# Substitutions in a minibinder against a GlcG/HbpS family protein

The binder covers an exposed β-strand of its target, the loops at either end of that strand and part of a neighbouring helix. The target is a GlcG/HbpS family heme-binding protein from Rhodococcus, and the binder is a 77-residue minibinder that lays its own fifth strand alongside the target's. All structures and outcomes here come from modelling, and none from experiment.

Target sequence: MTHPSALPHEERETLTYLASSLELSTDALNTMIRAATDCAAAAGSTVSVHVVDSSAVSVAYIKMHGAHQGSGALAHDKAWTTASFGGRGTEELGDWLATVDQPTRDAILRRPRFTILPGGVPIWDGEVLVGAVGVSGGPGDVDVACARAALRAIGVAENGK

Starting binder: SDDEVEAEVTVELPLGNSEATVEVEVDGDAEVEINLKVEVEDVEVDVEVDDKGLDYLILFRRKDGKVKVTIYIFRRK

A model of the two together, with the target as the first chain:
Amino acid sequence: MTHPSALPHEERETLTYLASSLELSTDALNTMIRAATDCAAAAGSTVSVHVVDSSAVSVAYIKMHGAHQGSGALAHDKAWTTASFGGRGTEELGDWLATVDQPTRDAILRRPRFTILPGGVPIWDGEVLVGAVGVSGGPGDVDVACARAALRAIGVAENGK
Amino acid sequence: SDDEVEAEVTVELPLGNSEATVEVEVDGDAEVEINLKVEVEDVEVDVEVDDKGLDYLILFRRKDGKVKVTIYIFRRK
């Protein structure tokens, strides 16, 4: 008996309206979260970490004991902002906003969740945006370092190439 | 250093306007209450824990109109 699942998919490959997408695995999310919180602990900080997918939908969240209550919402805002605005980190978006005129800046900054606070870092696999990490609760440079530690732990980049 | 997992809880909720409260007893006296509010675009989490050095990790997985929420409660070092 032949294996129907082994049939070639050439007819499906000629269809241009179908696409696949990538998701972070549960193991990757656990690894990222552990790396970010270890980094925070080593710096003497307590943080919240929020991970979203490429559609800015939440996929992981941790609040370390001692992190300020507002850090959870801010970590989410940073991750959401990063994924929603082209996979650009919150610091990069802040630099960009400094170059636009005031009406444009004001309109963007009024978005309910939008933030340029340091600590939002995109997750790229080559030219594919996979998601974003937001970290909040420490100094801005610590928040960014923790987000980057999460990416290094699973070997992904923060720049699309 | 190894984290000690105190509890692991899994709950599935439909996407849209659904809510759940998860209560977990940890080490006899500790109690963690996790309130989940699931909307189409957002999951909101409110956690109340005893101040005994507990951390929590929440994972969300969406499939087939539901979200699977896995909650780990642990003590760092």

Each step makes substitutions in the template, the best design up to that point. A variant replaces the template only if it improves on it.

## Step 1: I58F

Binder Ile58, in the fifth strand, forms a backbone hydrogen bond with target Tyr61. What does phenylalanine do here?

Prediction: I58F is predicted to strengthen binding greatly, and it enters the template. Phe58 keeps the hydrogen bond and also rests against Tyr61, so the ring probably adds packing that isoleucine cannot supply. Elsewhere, binder Glu41 gains contact with target Val57, and binder Tyr56 forms a backbone hydrogen bond with target Lys63.

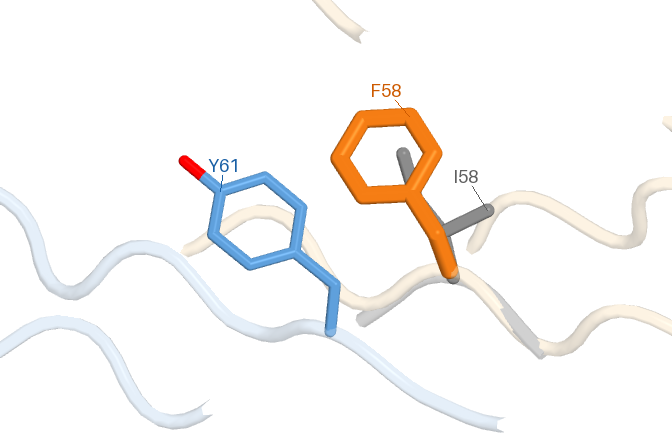
I58F beside target Tyr61, with the old side chain in gray, the new one in orange and target residues in blue. The close-ups each come from a single predicted structure, whose polar contacts are dashed; the text follows the consensus of the predictions, so the two can differ.

## Step 2: D42E/G53E

Binder Asp42, in the fourth strand, hydrogen-bonds to target Ser58 and His76, while binder Gly53, in a loop, grazes target His65. How do two glutamates fare?

Prediction: The pair is predicted to weaken binding. Glu42 lies against His76 and forms a salt bridge with target Arg113, and Glu53 meets His65. These contacts apparently fail to repay the loss of Asp42's hydrogen bonds and of the contacts that binder Glu41 and Tyr56 gained in step 1.

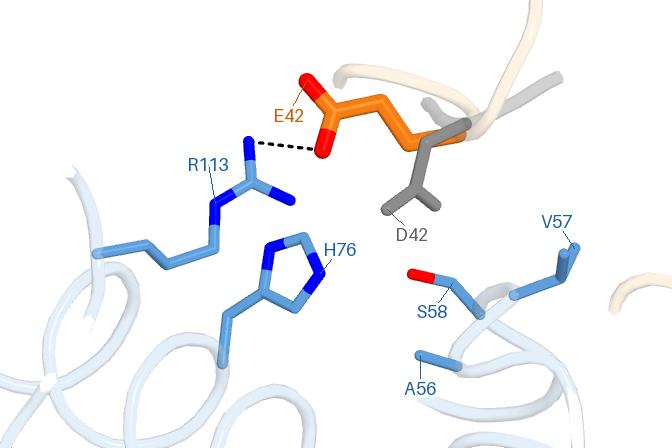
D42E with target Val57, Ser58, His76 and Arg113.

## Step 3: G53E

Binder Gly53 has only a glancing contact with target His65. What happens when it alone becomes glutamate?

Prediction: This substitution is predicted to be damaging. Glu53 leans on His65, but binder Glu41 loses target Val57, binder Phe74 loses target Ile62, and binder Asp42 gives up a hydrogen bond to target Ser58. The loop may need glycine's backbone freedom to seat the rest of the binder.

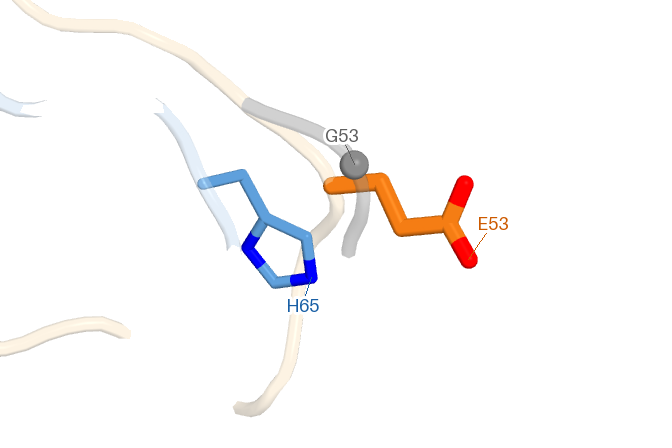
G53E next to target His65.

## Step 4: L59G/F74W

Binder Leu59, in the fifth strand, lies against target Leu29 and Ala60, and Phe74, in the sixth, against target Ile62. What if the first shrinks to glycine and the second grows to tryptophan?

Prediction: Together they are predicted to be severely damaging, and the model cannot place the binder reliably. Glycine removes a hydrophobic side chain and tends to destabilize strands, while tryptophan may crowd its neighbours. Either could be responsible.

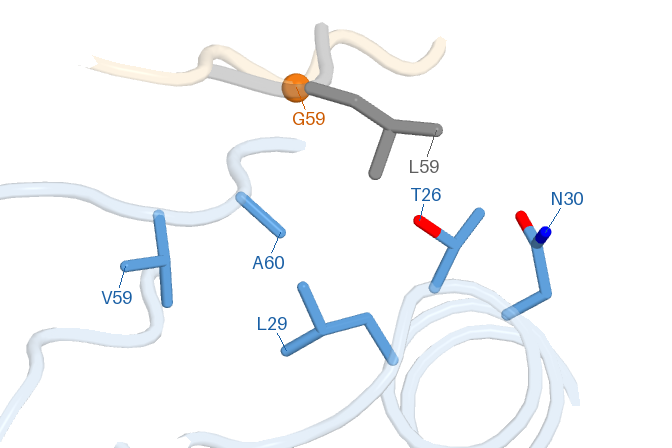
L59G overlaid on the template's pose, with target Leu29, Val59 and Ala60.

## Step 5: D42E

Binder Asp42 hydrogen-bonds to target His76 and to both the backbone and side chain of target Ser58. What is the effect of one extra methylene, with no other change?

Prediction: Weaker binding is predicted. Glu42 only skims Ser58, His76 and target Arg113, and binder Glu41, Asp55 and Tyr56 each lose a contact. In this template, the longer side chain seems to carry the carboxylate out of hydrogen-bonding position.

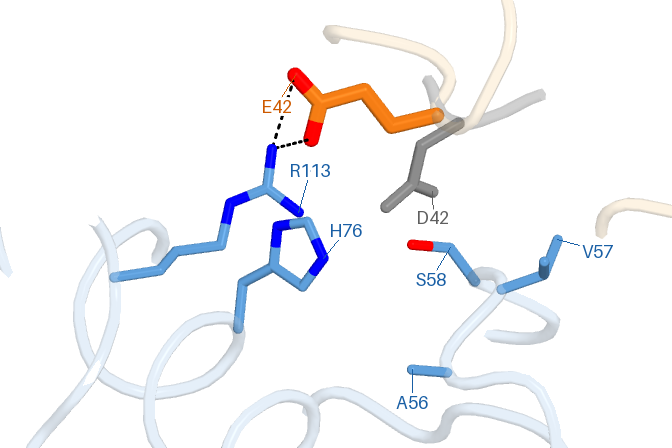
D42E among target Ser58, His76 and Arg113.

## Step 6: G53Q/F60H

Binder Gly53 brushes target His65. Binder Phe60, in the fifth strand, covers target Ser58, Val59, Ala60 and Tyr61, with a backbone hydrogen bond to Val59. How do glutamine and histidine compare?

Prediction: The variant is predicted to weaken binding sharply. Gln53 contacts His65. His60 keeps the backbone bond and hydrogen-bonds to Ser58, but no longer reaches Ala60 or Tyr61. A smaller, more polar ring plausibly covers this patch poorly, although losing the glycine may contribute too.

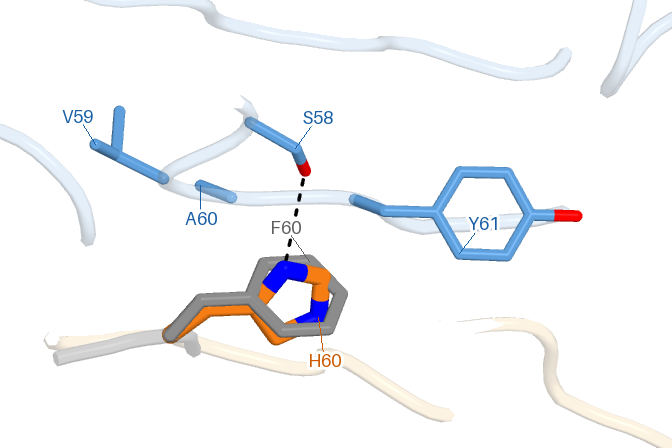
F60H over target Ser58, Val59, Ala60 and Tyr61.

## Step 7: V45L

Binder Val45, in the fourth strand, sits against target Tyr61. How does the larger leucine behave?

Prediction: V45L is predicted to be damaging. Leu45 still touches Tyr61, while binder Glu41 loses target Val57 and binder Arg76 trades packing on target Thr37 for Met64. The extra bulk may nudge the binder aside, and β-branched valine generally suits a strand better.

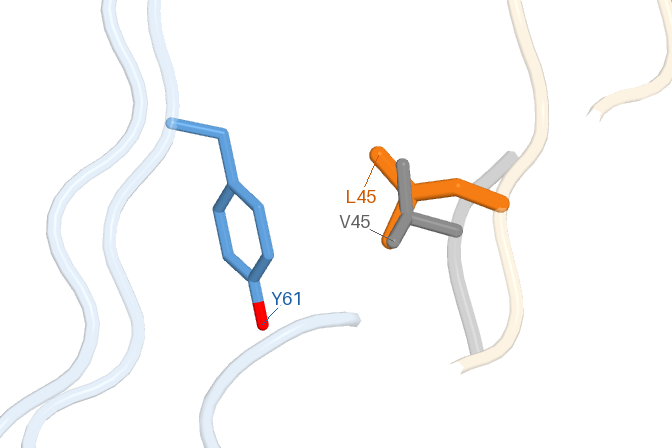
V45L beside target Tyr61.

## Step 8: D55E/L59P

In the fifth strand, binder Asp55 touches target Met64 and hydrogen-bonds to the backbone of target His65, while binder Leu59 contacts target Leu29 and Ala60. What follows from glutamate and proline?

Prediction: A steep loss of binding is predicted, with no trustworthy arrangement of the complex. Proline lacks an amide hydrogen and probably distorts the strand that pairs with the target. The share due to D55E is unknown.

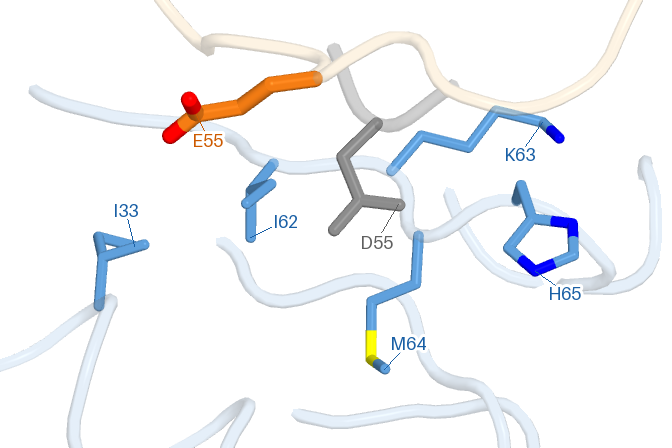
D55E superimposed on the template's pose, near target Lys63, Met64 and His65.

## Step 9: R76V

Binder Arg76, near the C-terminus, forms a salt bridge with target Asp38 and touches and hydrogen-bonds to target Thr37, but also lies near the like charge of target Arg34. What does valine change?

Prediction: The substitution is predicted to weaken binding. Val76 makes no lasting contact with the target, which suggests that arginine's polar interactions outweigh the repulsion in this template.

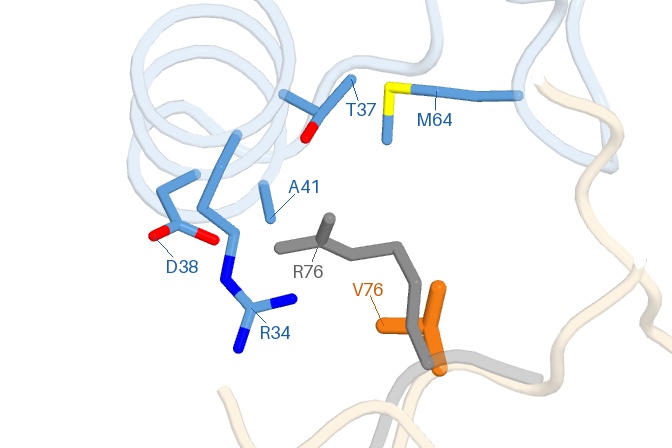
R76V with target Arg34, Thr37 and Asp38.

## Step 10: L54R

Binder Leu54, in the loop before the fifth strand, lightly touches target Lys63, Met64 and His65. How does arginine fare there?

Prediction: L54R is predicted to be damaging. Arg54 keeps only a faint contact with His65, and binder Glu41 loses target Val57. A positive charge near Lys63 may be unfavorable, but such light contacts leave the cause uncertain.

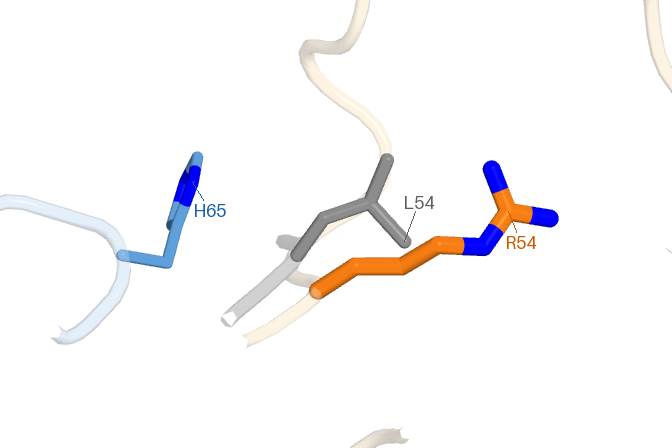
L54R near target His65.

## Step 11: D2E/F60I

Binder Asp2, near the N-terminus, has no regular target partner, whereas binder Phe60 spans target Ser58 through Tyr61. What do glutamate and isoleucine bring?

Prediction: This combination is predicted to be highly damaging. Glu2 just reaches target Arg34. Ile60 retains Ser58 and Val59, including the backbone bond, but loses Ala60 and Tyr61, as histidine does. The repeated pattern suggests that hydrophobicity alone cannot replace phenylalanine's reach, though neither variant changes position 60 alone.

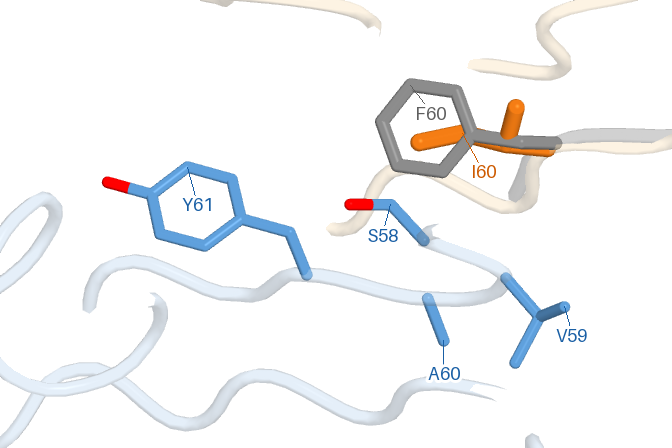
F60I over target Ser58, Val59, Ala60 and Tyr61.

## Step 12: D51Q

Binder Asp51, a loop residue, sits at the fringe of target His65. What happens with neutral glutamine?

Prediction: D51Q is predicted to weaken binding. Gln51 has no persistent target contact, and binder Glu41 loses target Val57. The contacts explain little here, but aspartate often stabilizes turns and may help shape this loop.

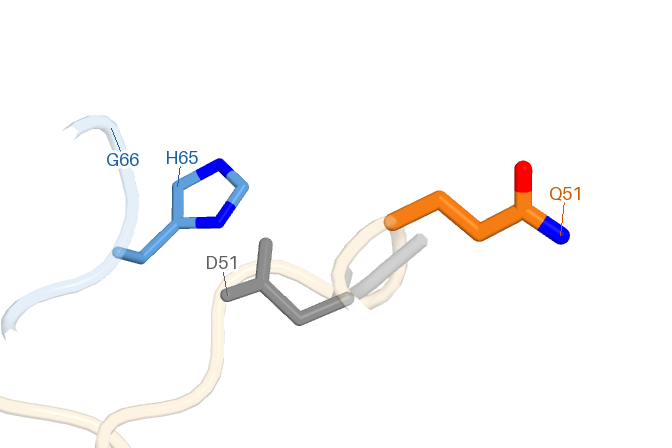
D51Q near target His65 and Gly66.

## Step 13: V40G/D42E

Binder Val40, in the loop before the fourth strand, makes no consistent target contact, and binder Asp42 hydrogen-bonds to target Ser58 and His76. What results from glycine at 40 with glutamate at 42?

Prediction: The pair is predicted to be advantageous, and both substitutions join I58F in the template. Gly40 has no steady contact either, but Glu42 now rests on target Val57 and hydrogen-bonds to the backbone and side chain of Ser58. The gain comes despite binder Asp55 losing target Met64 and binder Tyr56 losing its backbone bond to target Lys63.

Because D42E alone is predicted to be damaging, glycine probably loosens the loop enough for the longer side chain to fit. V40G is not tested alone, so it may also help independently.

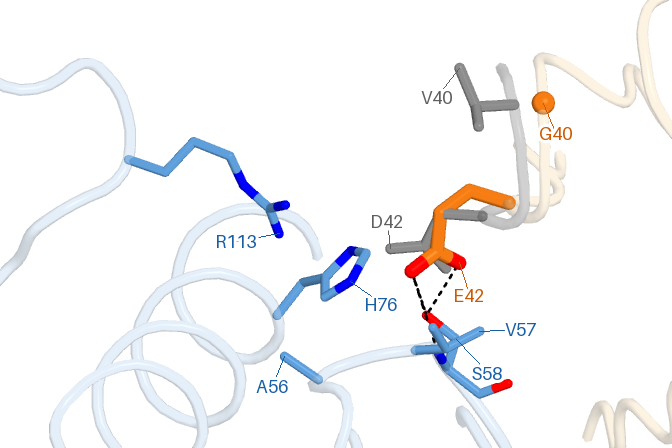
V40G/D42E with target Ala56, Val57, Ser58 and His76.

## Step 14: S1R/E42Q

Binder Ser1 hydrogen-bonds through its backbone to target Arg34, and binder Glu42 engages target Val57 and Ser58. How do arginine and glutamine compare?

Prediction: These substitutions are predicted to be tolerated, with essentially no change, so the template stands. Arg1 puts a like charge near Arg34. Gln42 loses Val57 but keeps both hydrogen bonds to Ser58, and binder Asp55 and Tyr56 recover their lost contacts. Hydrogen bonding may matter more than charge at 42, though opposing effects could be cancelling.

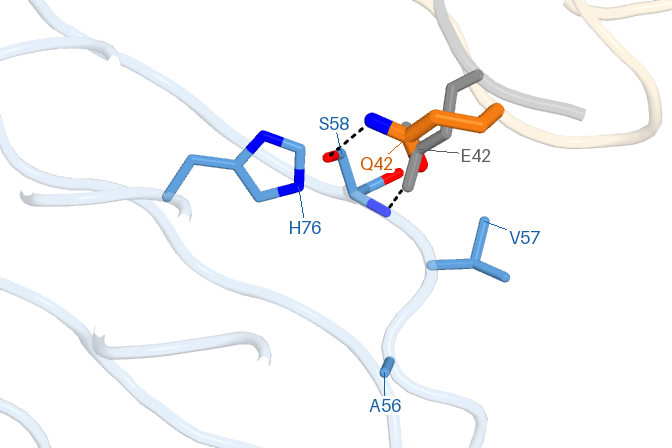
E42Q beside target Val57 and Ser58.

## Step 15: D55A/L57I

Binder Asp55 hydrogen-bonds to the backbone of target His65, and binder Leu57, further along the fifth strand, nestles against target Ile33 and Ile62. What do alanine and isoleucine do?

Prediction: They are predicted to weaken binding drastically, and the binder's position becomes uncertain. Alanine has no side-chain hydrogen-bond acceptor, and isoleucine branches closer to the backbone, which may spoil the hydrophobic fit. The two effects cannot be separated.

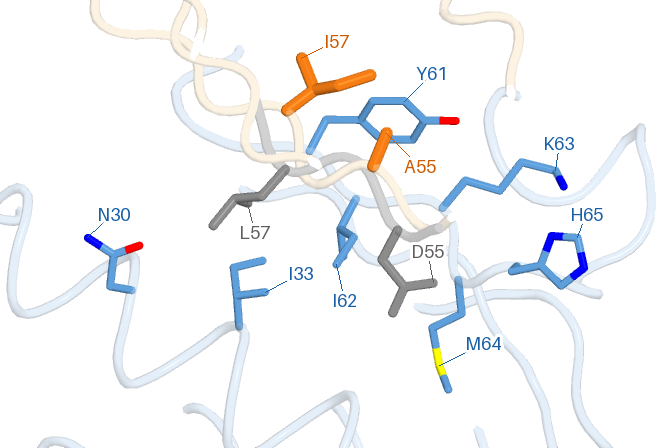
D55A/L57I laid over the template's pose, with target Ile33, Ile62, Met64 and His65.

## Step 16: G53Y/F58W

Binder Gly53 skirts target His65, while binder Phe58 lies against target Tyr61 and shares a backbone hydrogen bond with it. What is the effect of two large aromatic residues?

Prediction: Much weaker binding is predicted. Tyr53 hardly meets His65, Trp58 keeps both interactions with Tyr61, and binder Lys52 gains packing and a backbone hydrogen bond at His65. These contacts do not explain the drop. Losing glycine may strain the loop, or tryptophan may be too bulky.

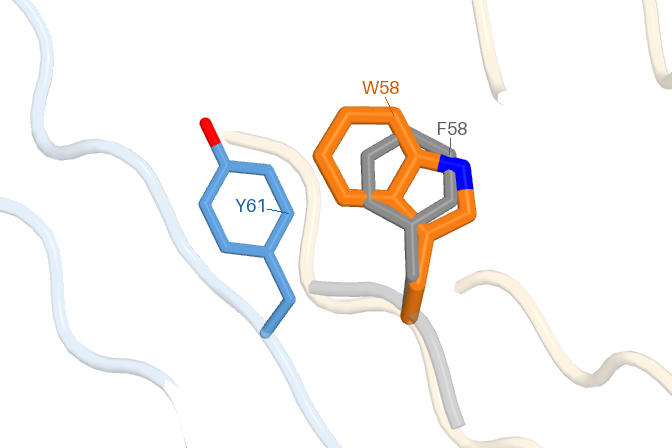
F58W beside target Tyr61.

## Step 17: D2L/E41L

Binder Asp2 has no steady partner, and binder Glu41, in a loop, touches target Val57. What if both acids become leucine?

Prediction: The pair is predicted to be tolerated, with no appreciable change, and is not carried forward. Leu2 makes a backbone hydrogen bond to target Arg34, and Leu41 maintains the Val57 contact. Binder Asp55 regains target Met64, while binder Phe74 loses target Ile62. Neither negative charge appears essential.

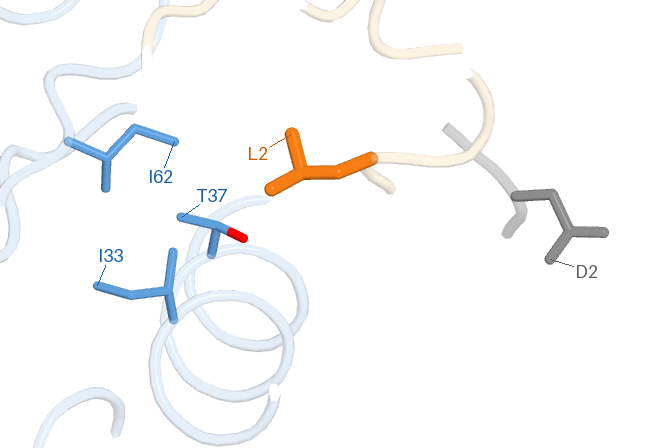
D2L with the earlier binder laid onto the new pose, near target Ile33, Thr37 and Ile62.

## The final design: V40G/D42E/I58F

The best design overall is the template from step 13. Its interface is modelled with confidence, and it is predicted to bind far more strongly than the starting binder.

Final binder: SDDEVEAEVTVELPLGNSEATVEVEVDGDAEVEINLKVEGEEVEVDVEVDDKGLDYLFLFRRKDGKVKVTIYIFRRK

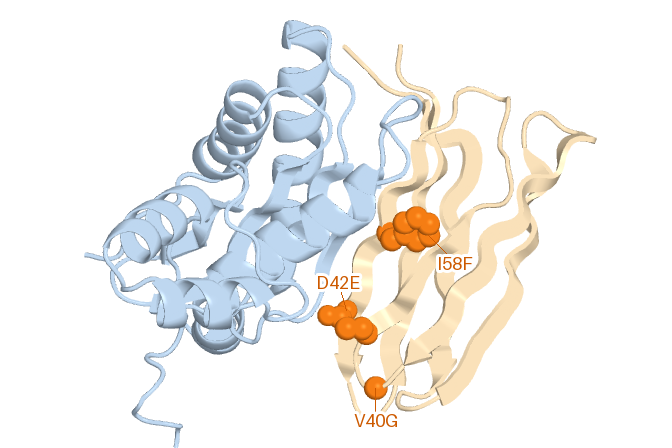
The whole final complex, with the target in pale blue, the binder in pale orange and side chains that differ from the start as orange spheres.

## What the predictions favor for this target

The predictions favor a binder strand that pairs with target Val59 and Tyr61 through the backbones of binder positions 60 and 58. Phenylalanine suits both, with the clearest evidence at 58, and binder Val45 adds compact packing on Tyr61. Binder Leu57, Leu59 and Phe74 supply hydrophobic cover for target Leu29, Ile33, Ala60 and Ile62, although their substitutions are only tested in pairs.

Polar contacts hold the ends. Binder Asp55 bonds to the backbone of target His65, while binder Arg62 and Glu42 engage target Val57 and Ser58. Position 42 favors a side chain that can hydrogen-bond to Ser58, with glutamate preferred only in the company of Gly40. Binder Arg76 is favored over valine, though its contacts are not evident in the final model.

The predictions argue against glycine or proline at binder position 59, smaller side chains at 60, leucine at 45 and the tested replacements of Asp51, Gly53 and Leu54. Extra contact with target His65 never accompanies a predicted gain, so the models favor keeping that binder loop as it is and preserving the close fit along the paired strands.